# Fitting a minibinder to a Pantoea DUF2541 family protein

A methionine sits amid this site on the target, a DUF2541 family protein from Pantoea, with lysine-bearing strands and loops around it. The binder has 68 residues. All structures and binding outcomes here are computational estimates, and none has been measured.

Target sequence: MLKKIILITSLIGLSAPAFAATQCGPFNLRTDKSGWFSVNGERAKTQKITFSKEKGDYANATVKLLVKNSKAPGMVDMELTNLEGKGLLRAQIVRTSQSQIRIRGLYDCEPAK

Starting binder: QHLTKSDYQFLQYFMQKMEEEDPEEAYLKFMYNLEEQEKESKNPERRARAKLLMKYLRKEFERFIAQQ

This is the structural model for those sequences.
């Protein structure tokens, strides 16, 4: 039996999504296969991802999301900051007047089940 | 369809945000927010106001971008 060993047997799994589902207080964040974010099952309207180290390194990234507000007509502006795998989520109701009260939340993030 | 004083103040607030932030980011935040109000508000006058303000907000954004 001829044994020409090909060292490329470990290529399987390199295509897996990089962002693990994450719980930040009341918000569950996850991505689909294309890398688009959803919050509590609601697909973000816009997203902007900035990597502070290597591209695709979600342990060192800032993710800005605009998602529909589930409690009232309007949008929520969210910013997930991951530094060395430690995540913090800032969430605030989008204001469209100076008289509208500011509603903000700040949440430590953990791996989701 | 006439803009109220409150509506002009809203548009001025939006224009200020375009200068303080990324103009496209400000535009999308305001537009999606108004779109949700148009679709989901229980008050028909608020829905109509949201639709009207979306029209003017788009015009102001296009003017701002054209001047860049």
């Amino acid at each position: 039996m001829l044994k020409k060993i090909i060292l490329i047997t470990s290529l399987i799994g390199l295509s897996a999504p990089a962002f693990a589902a994450t719980q930040c207080g009341p918000f569950n964040l996850r991505t689909d296969k294309s890398g688009w974010f959803s919050v509590n099952g609601e697909r973000a309207k816009t997203q902007k991802i900035t990597f502070s180290k290597e591209k695709g390194d979600y342990a060192n990234a800032t993710v800005k999301l605009l998602v529909k507000n589930s409690k009232a007509p309007g949008m929520v502006d969210m910013e997930l900051t991951n530094l060395e795998g430690k995540g913090l989520l800032r969430a605030q109701i989008v204001r469209t007047s100076q008289s509208q009260i500011r509603i903000r939340g700040l949440y430590d993030c953990e791996p989701a089940k | 369809q006439h803009l109220t004083k409150s509506d002009y103040q809203f548009l001025q607030y939006f224009m200020q945000k375009m200068e303080e932030e990324d103009p496209e980011e400000a535009y999308l935040k305001f537009m999606y927010n108004l779109e949700e109000q148009e679709k989901e508000s229980k008050n028909p006058e608020r829905r109509a106001r949201a639709k009207l303000l979306m029209k003017y907000l788009r015009k102001e954004f296009e003017r701002f971008i054209a001047q860049q």

The binder's second helix lies across the target's M75 and nearby strands, while its first helix meets the target loop at T96, S97 and Q98. Each binder mutant is made from, and compared with, the baseline: the best design so far.

## 1. N33→M

Q: Does N33→M favour binding or disfavour it?

A: It strongly disfavours predicted binding. On helix 2, N33 hydrogen-bonds to the target's M75 backbone and rests against M75 and V94. Methionine cannot replace that bond, which may explain why no reliable complex emerges.

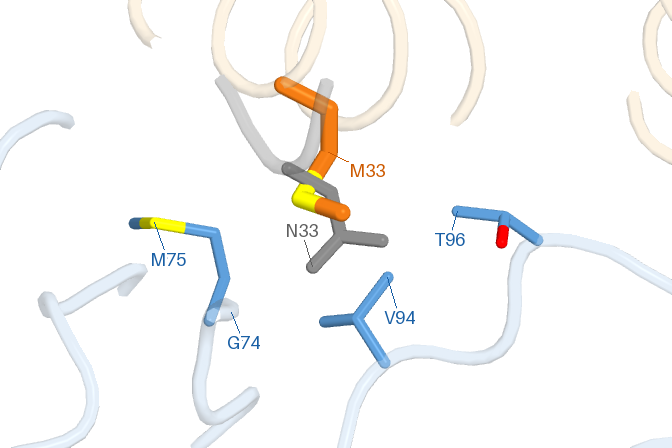
N33→M, with the old side chain gray, the new one orange, and target G74, M75, V94 and T96 blue. The close-ups each come from a single predicted structure, whose polar contacts are dashed; the text follows the consensus of the predictions, so the two can differ.

## 2. E40→Y

Q: Could you check whether E40→Y gives the target a stronger partner?

A: No, a much weaker one is predicted. E40, on helix 2, touches the target's P73, whereas the mutant's placement is uncertain. A bulky neutral ring may suit this lysine-rich surface less than a carboxylate does.

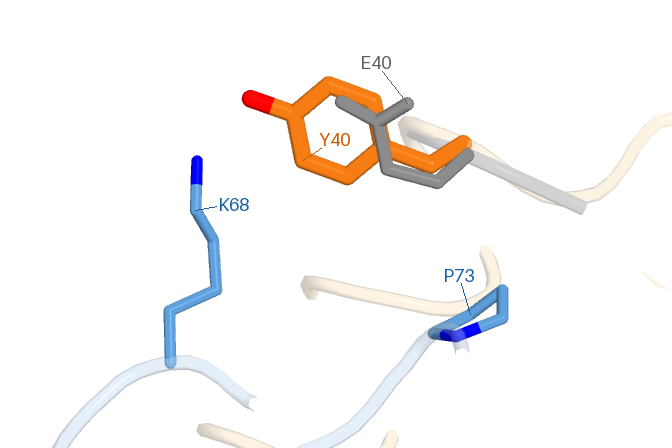
E40→Y, overlaid on the baseline pose near target K68 and P73.

## 3. Y32→Q

Q: Would the binder bind better or worse after Y32→Q?

A: Worse, the prediction suggests. From helix 2, Y32 covers the target's K45, T46, L66 and M75. The mutant has no dependable pose, perhaps because glutamine lacks a broad face for covering leucine and methionine.

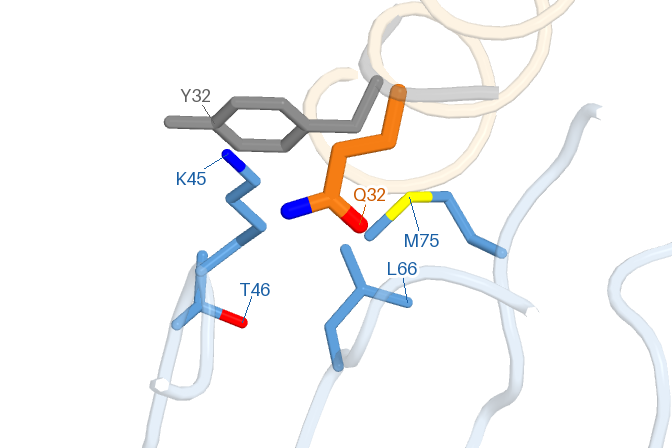
Y32→Q, overlaid beside target K45, T46, L66 and M75.

## 4. Y13→Q

Q: If the baseline acquires Y13→Q, which way would binding move?

A: Most likely downward, as modelled. Y13, on helix 1, leans against the target's S97 and Q98. With glutamine the docking becomes uncertain, suggesting that this loop prefers a flat ring to a flexible amide.

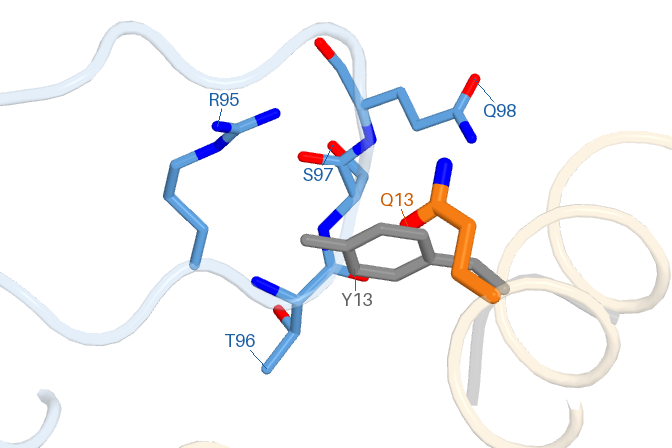
Y13→Q, overlaid beside the target loop from R95 to Q98.

## 5. F10→I and Q37→H

Q: Could you say whether F10→I with Q37→H is favourable for binding?

A: No, the pair is predicted to be unfavourable. F10 on helix 1 contacts the target's T96, and Q37 on helix 2 its P73. The mutant cannot be placed reliably, and either substitution, or both, could be responsible.

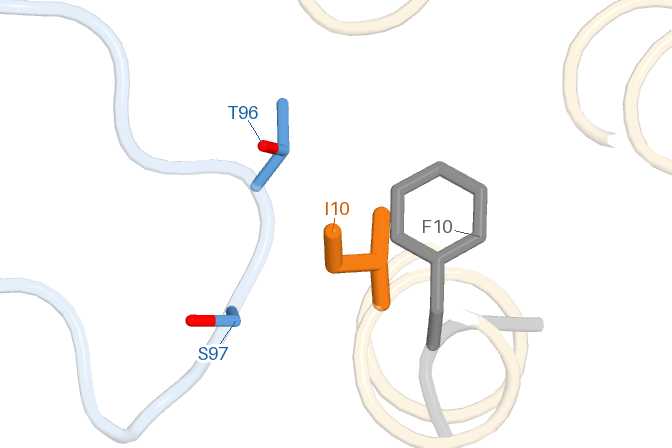
F10→I, overlaid near target T96 and S97.

## 6. E36→D

Q: Would E36→D be a gain or a loss for binding?

A: A predicted gain, and the mutant becomes the baseline. On helix 2, E36 simply rests against the target's K68 and G74. D36 forms a salt bridge with that lysine and a hydrogen bond to the glycine's backbone. Being one carbon shorter apparently positions the same charge better.

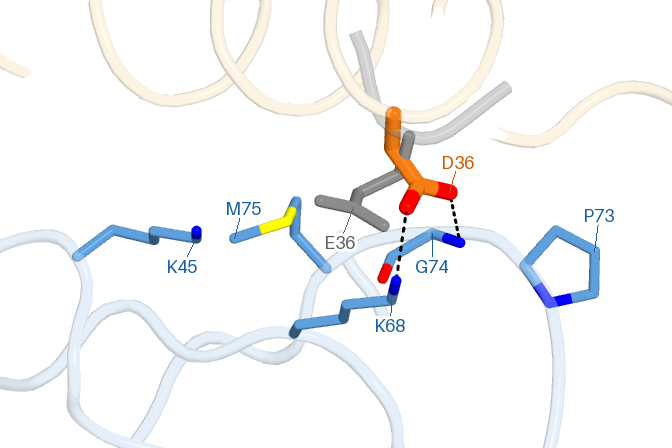
E36→D among target K45, K68, P73, G74 and M75.

## 7. Y13→F

Q: Does Y13→F favour binding or disfavour it?

A: It favours predicted binding and is carried forward. In the current baseline, Y13 touches the target's T96, S97 and Q98; F13 also reaches R95. Losing the hydroxyl may let the ring settle more fully along the loop. The binder's K17 also ends up near the target's R95, a potentially repulsive pairing.

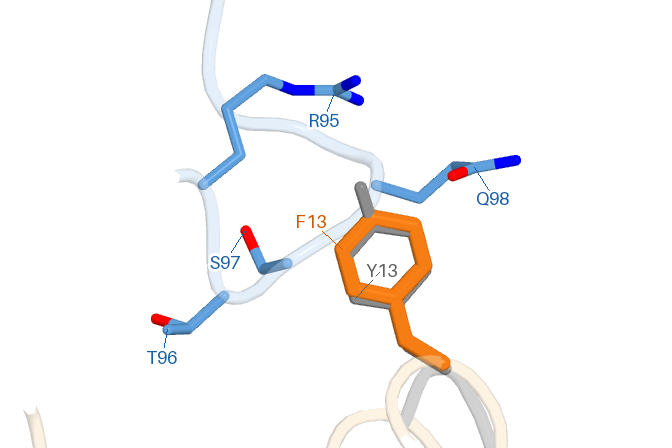
Y13→F beside target R95, T96, S97 and Q98.

## 8. F13→H

Q: Does F13→H give the target a stronger partner than the baseline?

A: No, a far weaker one in the prediction. F13 lines the target loop from R95 to Q98, but histidine yields no trustworthy arrangement. Its ring is smaller and more polar, so aromatic character alone seems insufficient.

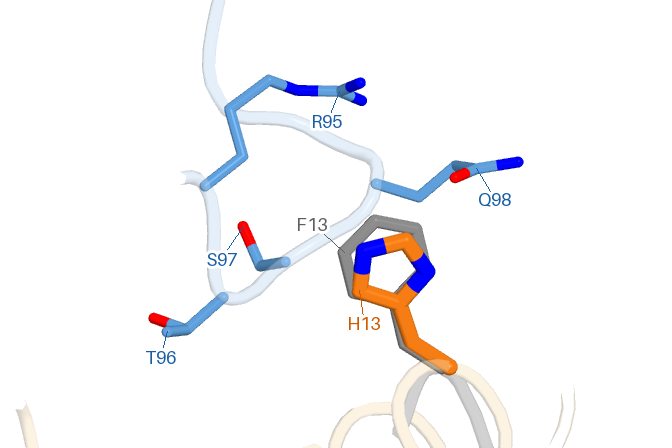
F13→H, overlaid along target residues R95 to Q98.

## 9. F30→H

Q: Would binding be better or worse after F30→H?

A: Much worse, as computed. F30, on helix 2, lies against the target's T96, while the mutant's position is unresolved. Phenylalanine may give threonine's methyl group a nonpolar neighbour that histidine cannot match.

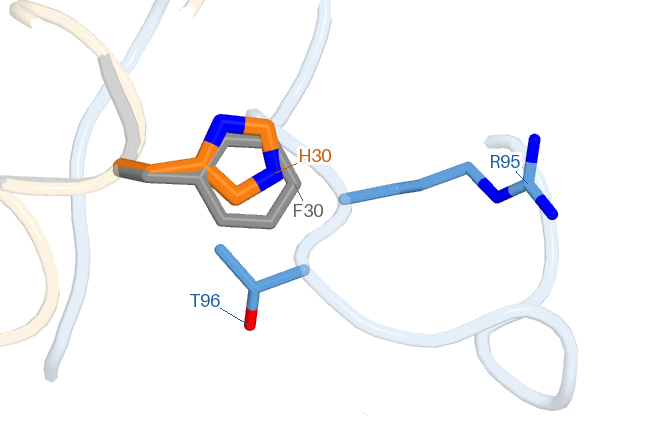
F30→H, overlaid near target R95 and T96.

## 10. Y32→K

Q: Supposing the baseline takes on Y32→K, where would binding go?

A: Sharply downward, the prediction suggests. Tyrosine's fit against the target's K45, T46, L66 and M75 gives way to uncertain docking. Lysine removes the ring and may also be repelled by the target's lysines.

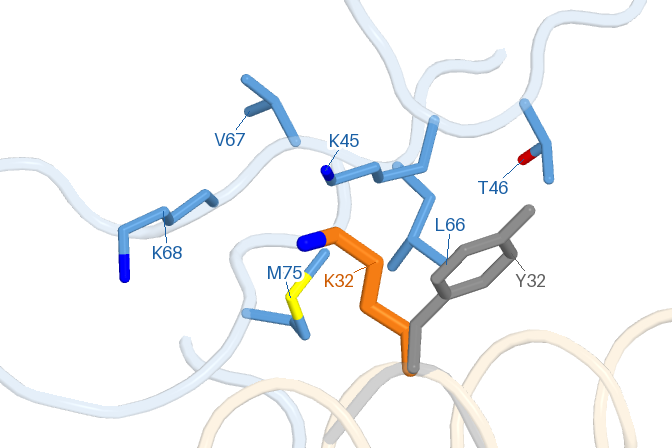
Y32→K, overlaid near target K45, T46, L66, K68 and M75.

## 11. F13→N

Q: Is F13→N a favourable change for binding?

A: No, it is predicted to be highly unfavourable. No convincing pose replaces the ring's contacts with target residues R95 to Q98. Asparagine is probably too small and polar, consistent with the glutamine and histidine results here.

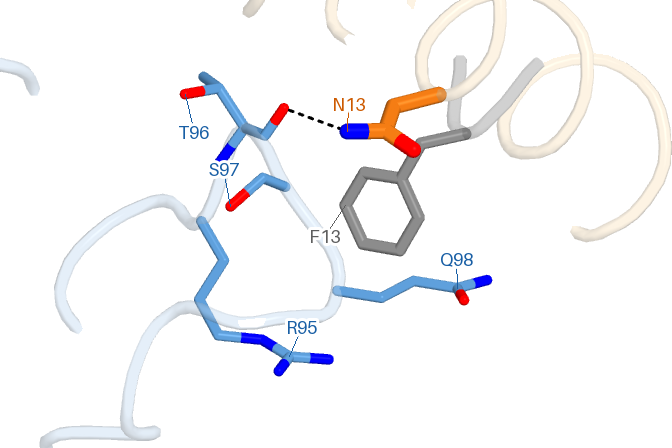
F13→N beside target R95, T96, S97 and Q98.

## 12. N33→H

Q: Would N33→H bring a gain or a loss in binding?

A: A predicted loss. In this baseline N33 touches the target's T96, and H33 keeps that contact while adding a hydrogen bond to it. Elsewhere, binder E40 gains a salt bridge with target K68, but binder Y32 loses touch with target T46. These mixed changes do not clearly explain the result.

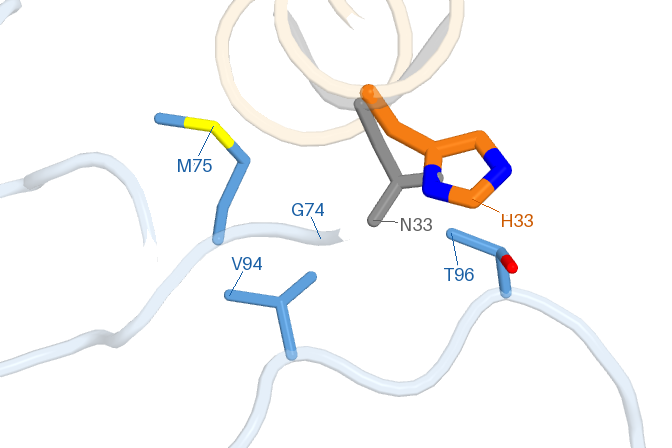
N33→H among target G74, M75, V94 and T96.

## 13. Y32→R

Q: Does Y32→R favour binding or disfavour it?

A: It heavily disfavours modelled binding. The ring that covers the target's K45, T46, L66 and M75 is gone, and the complex is poorly defined. Like lysine, arginine probably adds charge repulsion to lost packing.

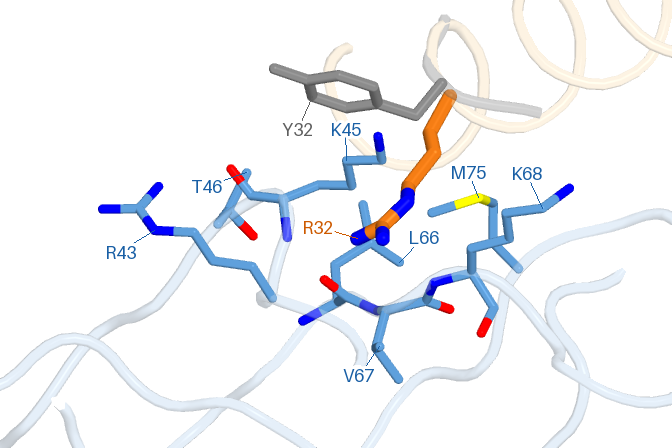
Y32→R, overlaid near target R43, K45, T46, L66, K68 and M75.

## 14. E25→K

Q: Could you check whether E25→K makes a stronger partner for the target?

A: No, a much weaker one is expected. E25, on helix 2, forms a salt bridge with the target's K64. Reversing the charge presumably turns attraction into repulsion, and the mutant finds no reliable placement.

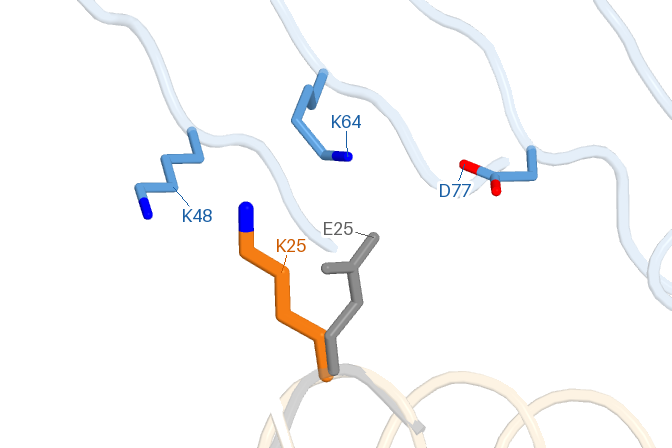
E25→K, overlaid near target K48, K64 and D77.

## 15. E25→D

Q: Would the binder bind better or worse after E25→D?

A: Better, by prediction, so D25 joins the baseline. Its salt bridge goes to the target's K48 instead of K64, and the binder's loop residue D22 also pairs with that lysine. The shorter acid may help both carboxylates gather around the same positive charge.

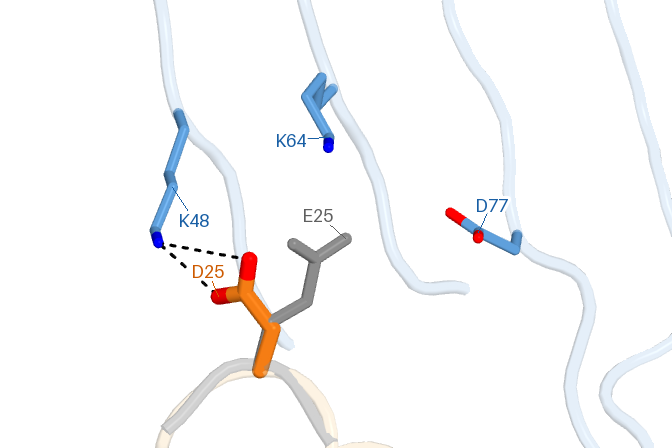
E25→D beside target K48, K64 and D77.

## 16. F10→A and K17→Q

Q: If the baseline acquires F10→A and K17→Q, which way would binding move?

A: Most likely upward, as computed, and both helix 1 substitutions are kept. By now F10 only grazes the target's T96, as does A10. K17 sits near the target's positively charged R95, whereas Q17 makes no persistent contact. Binder N33 gains contacts with target G74 and V94, and binder L34 with target T96. Less repulsion or less bulk could let helix 2 settle closer, but neither substitution is tested alone.

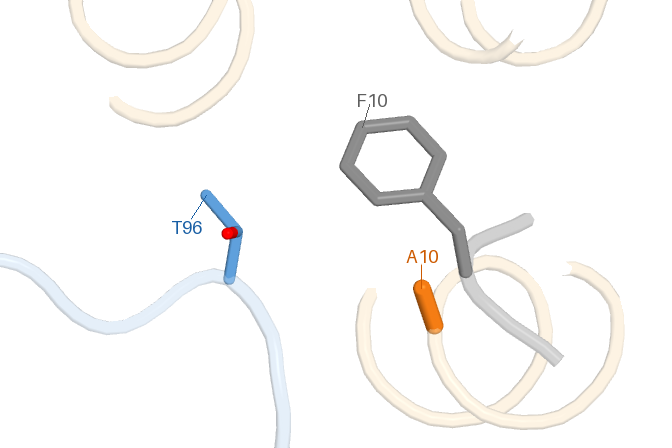
F10→A near target T96.

## 17. D36→K

Q: Could you say whether D36→K is favourable for binding?

A: No, it is very unfavourable in the prediction. D36 pairs with the target's K68 and hydrogen-bonds to its G74 backbone. Lysine would set like charges together, a plausible reason why the mutant has no clear docking position.

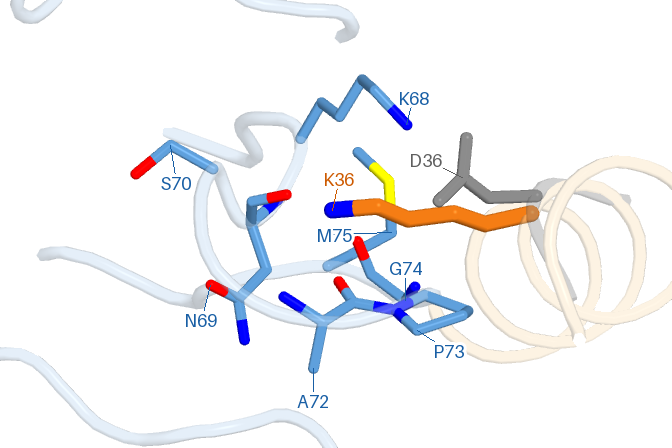
D36→K, overlaid near target K68, P73, G74 and M75.

## 18. F30→R

Q: Would F30→R be a gain or a loss for binding?

A: A large predicted loss. F30 rests on the target's T96, and arginine leaves the pose in doubt. As with histidine, losing nonpolar packing is a likely cause, and the target's nearby R95 may add repulsion.

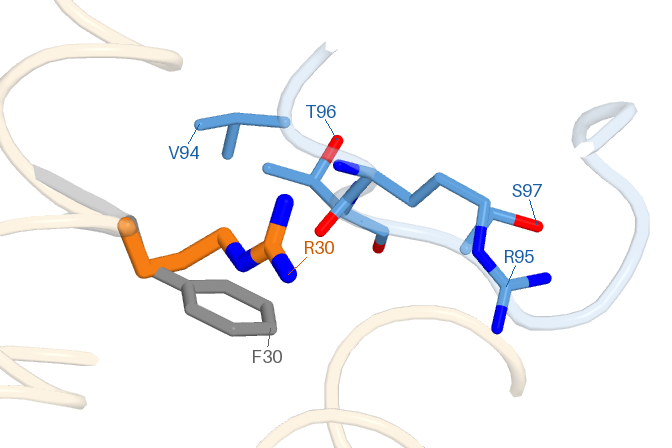
F30→R, overlaid near target V94, R95, T96 and S97.

## What does this target want from a binder?

The best design overall carries F10→A, Y13→F, K17→Q, E25→D and E36→D. It is predicted to bind far better than the start, with a confidently modelled interface.

Final binder: QHLTKSDYQALQFFMQQMEEEDPEDAYLKFMYNLEDQEKESKNPERRARAKLLMKYLRKEFERFIAQQ

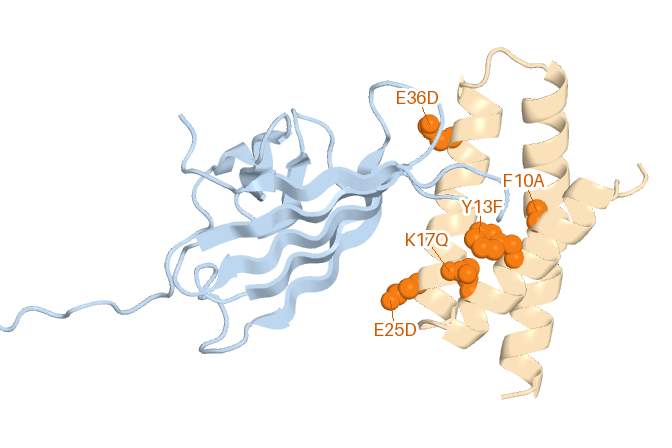
The final complex, with the target pale blue, the binder pale orange and side chains that differ from the start as orange spheres.

The predictions favour acids facing the target's lysines. Aspartate outperforms glutamate at binder positions 25 and 36: D25 joins D22 at target K48, while D36 joins E40 at target K68. In the opposite pairing, binder K29 meets target D77, though that position is never varied.

They also favour large aromatic rings: F13 along the target loop from R95 to Q98, F30 against target T96, and Y32 over target L66 and M75. At binder position 33, compact asparagine fares better than methionine or histidine. Small A10 and neutral Q17 are supported only as a pair.

The modelled results argue against positive charge at binder positions 25, 30, 32 and 36, smaller polar replacements for the rings at 13, 30 and 32, and tyrosine at 40.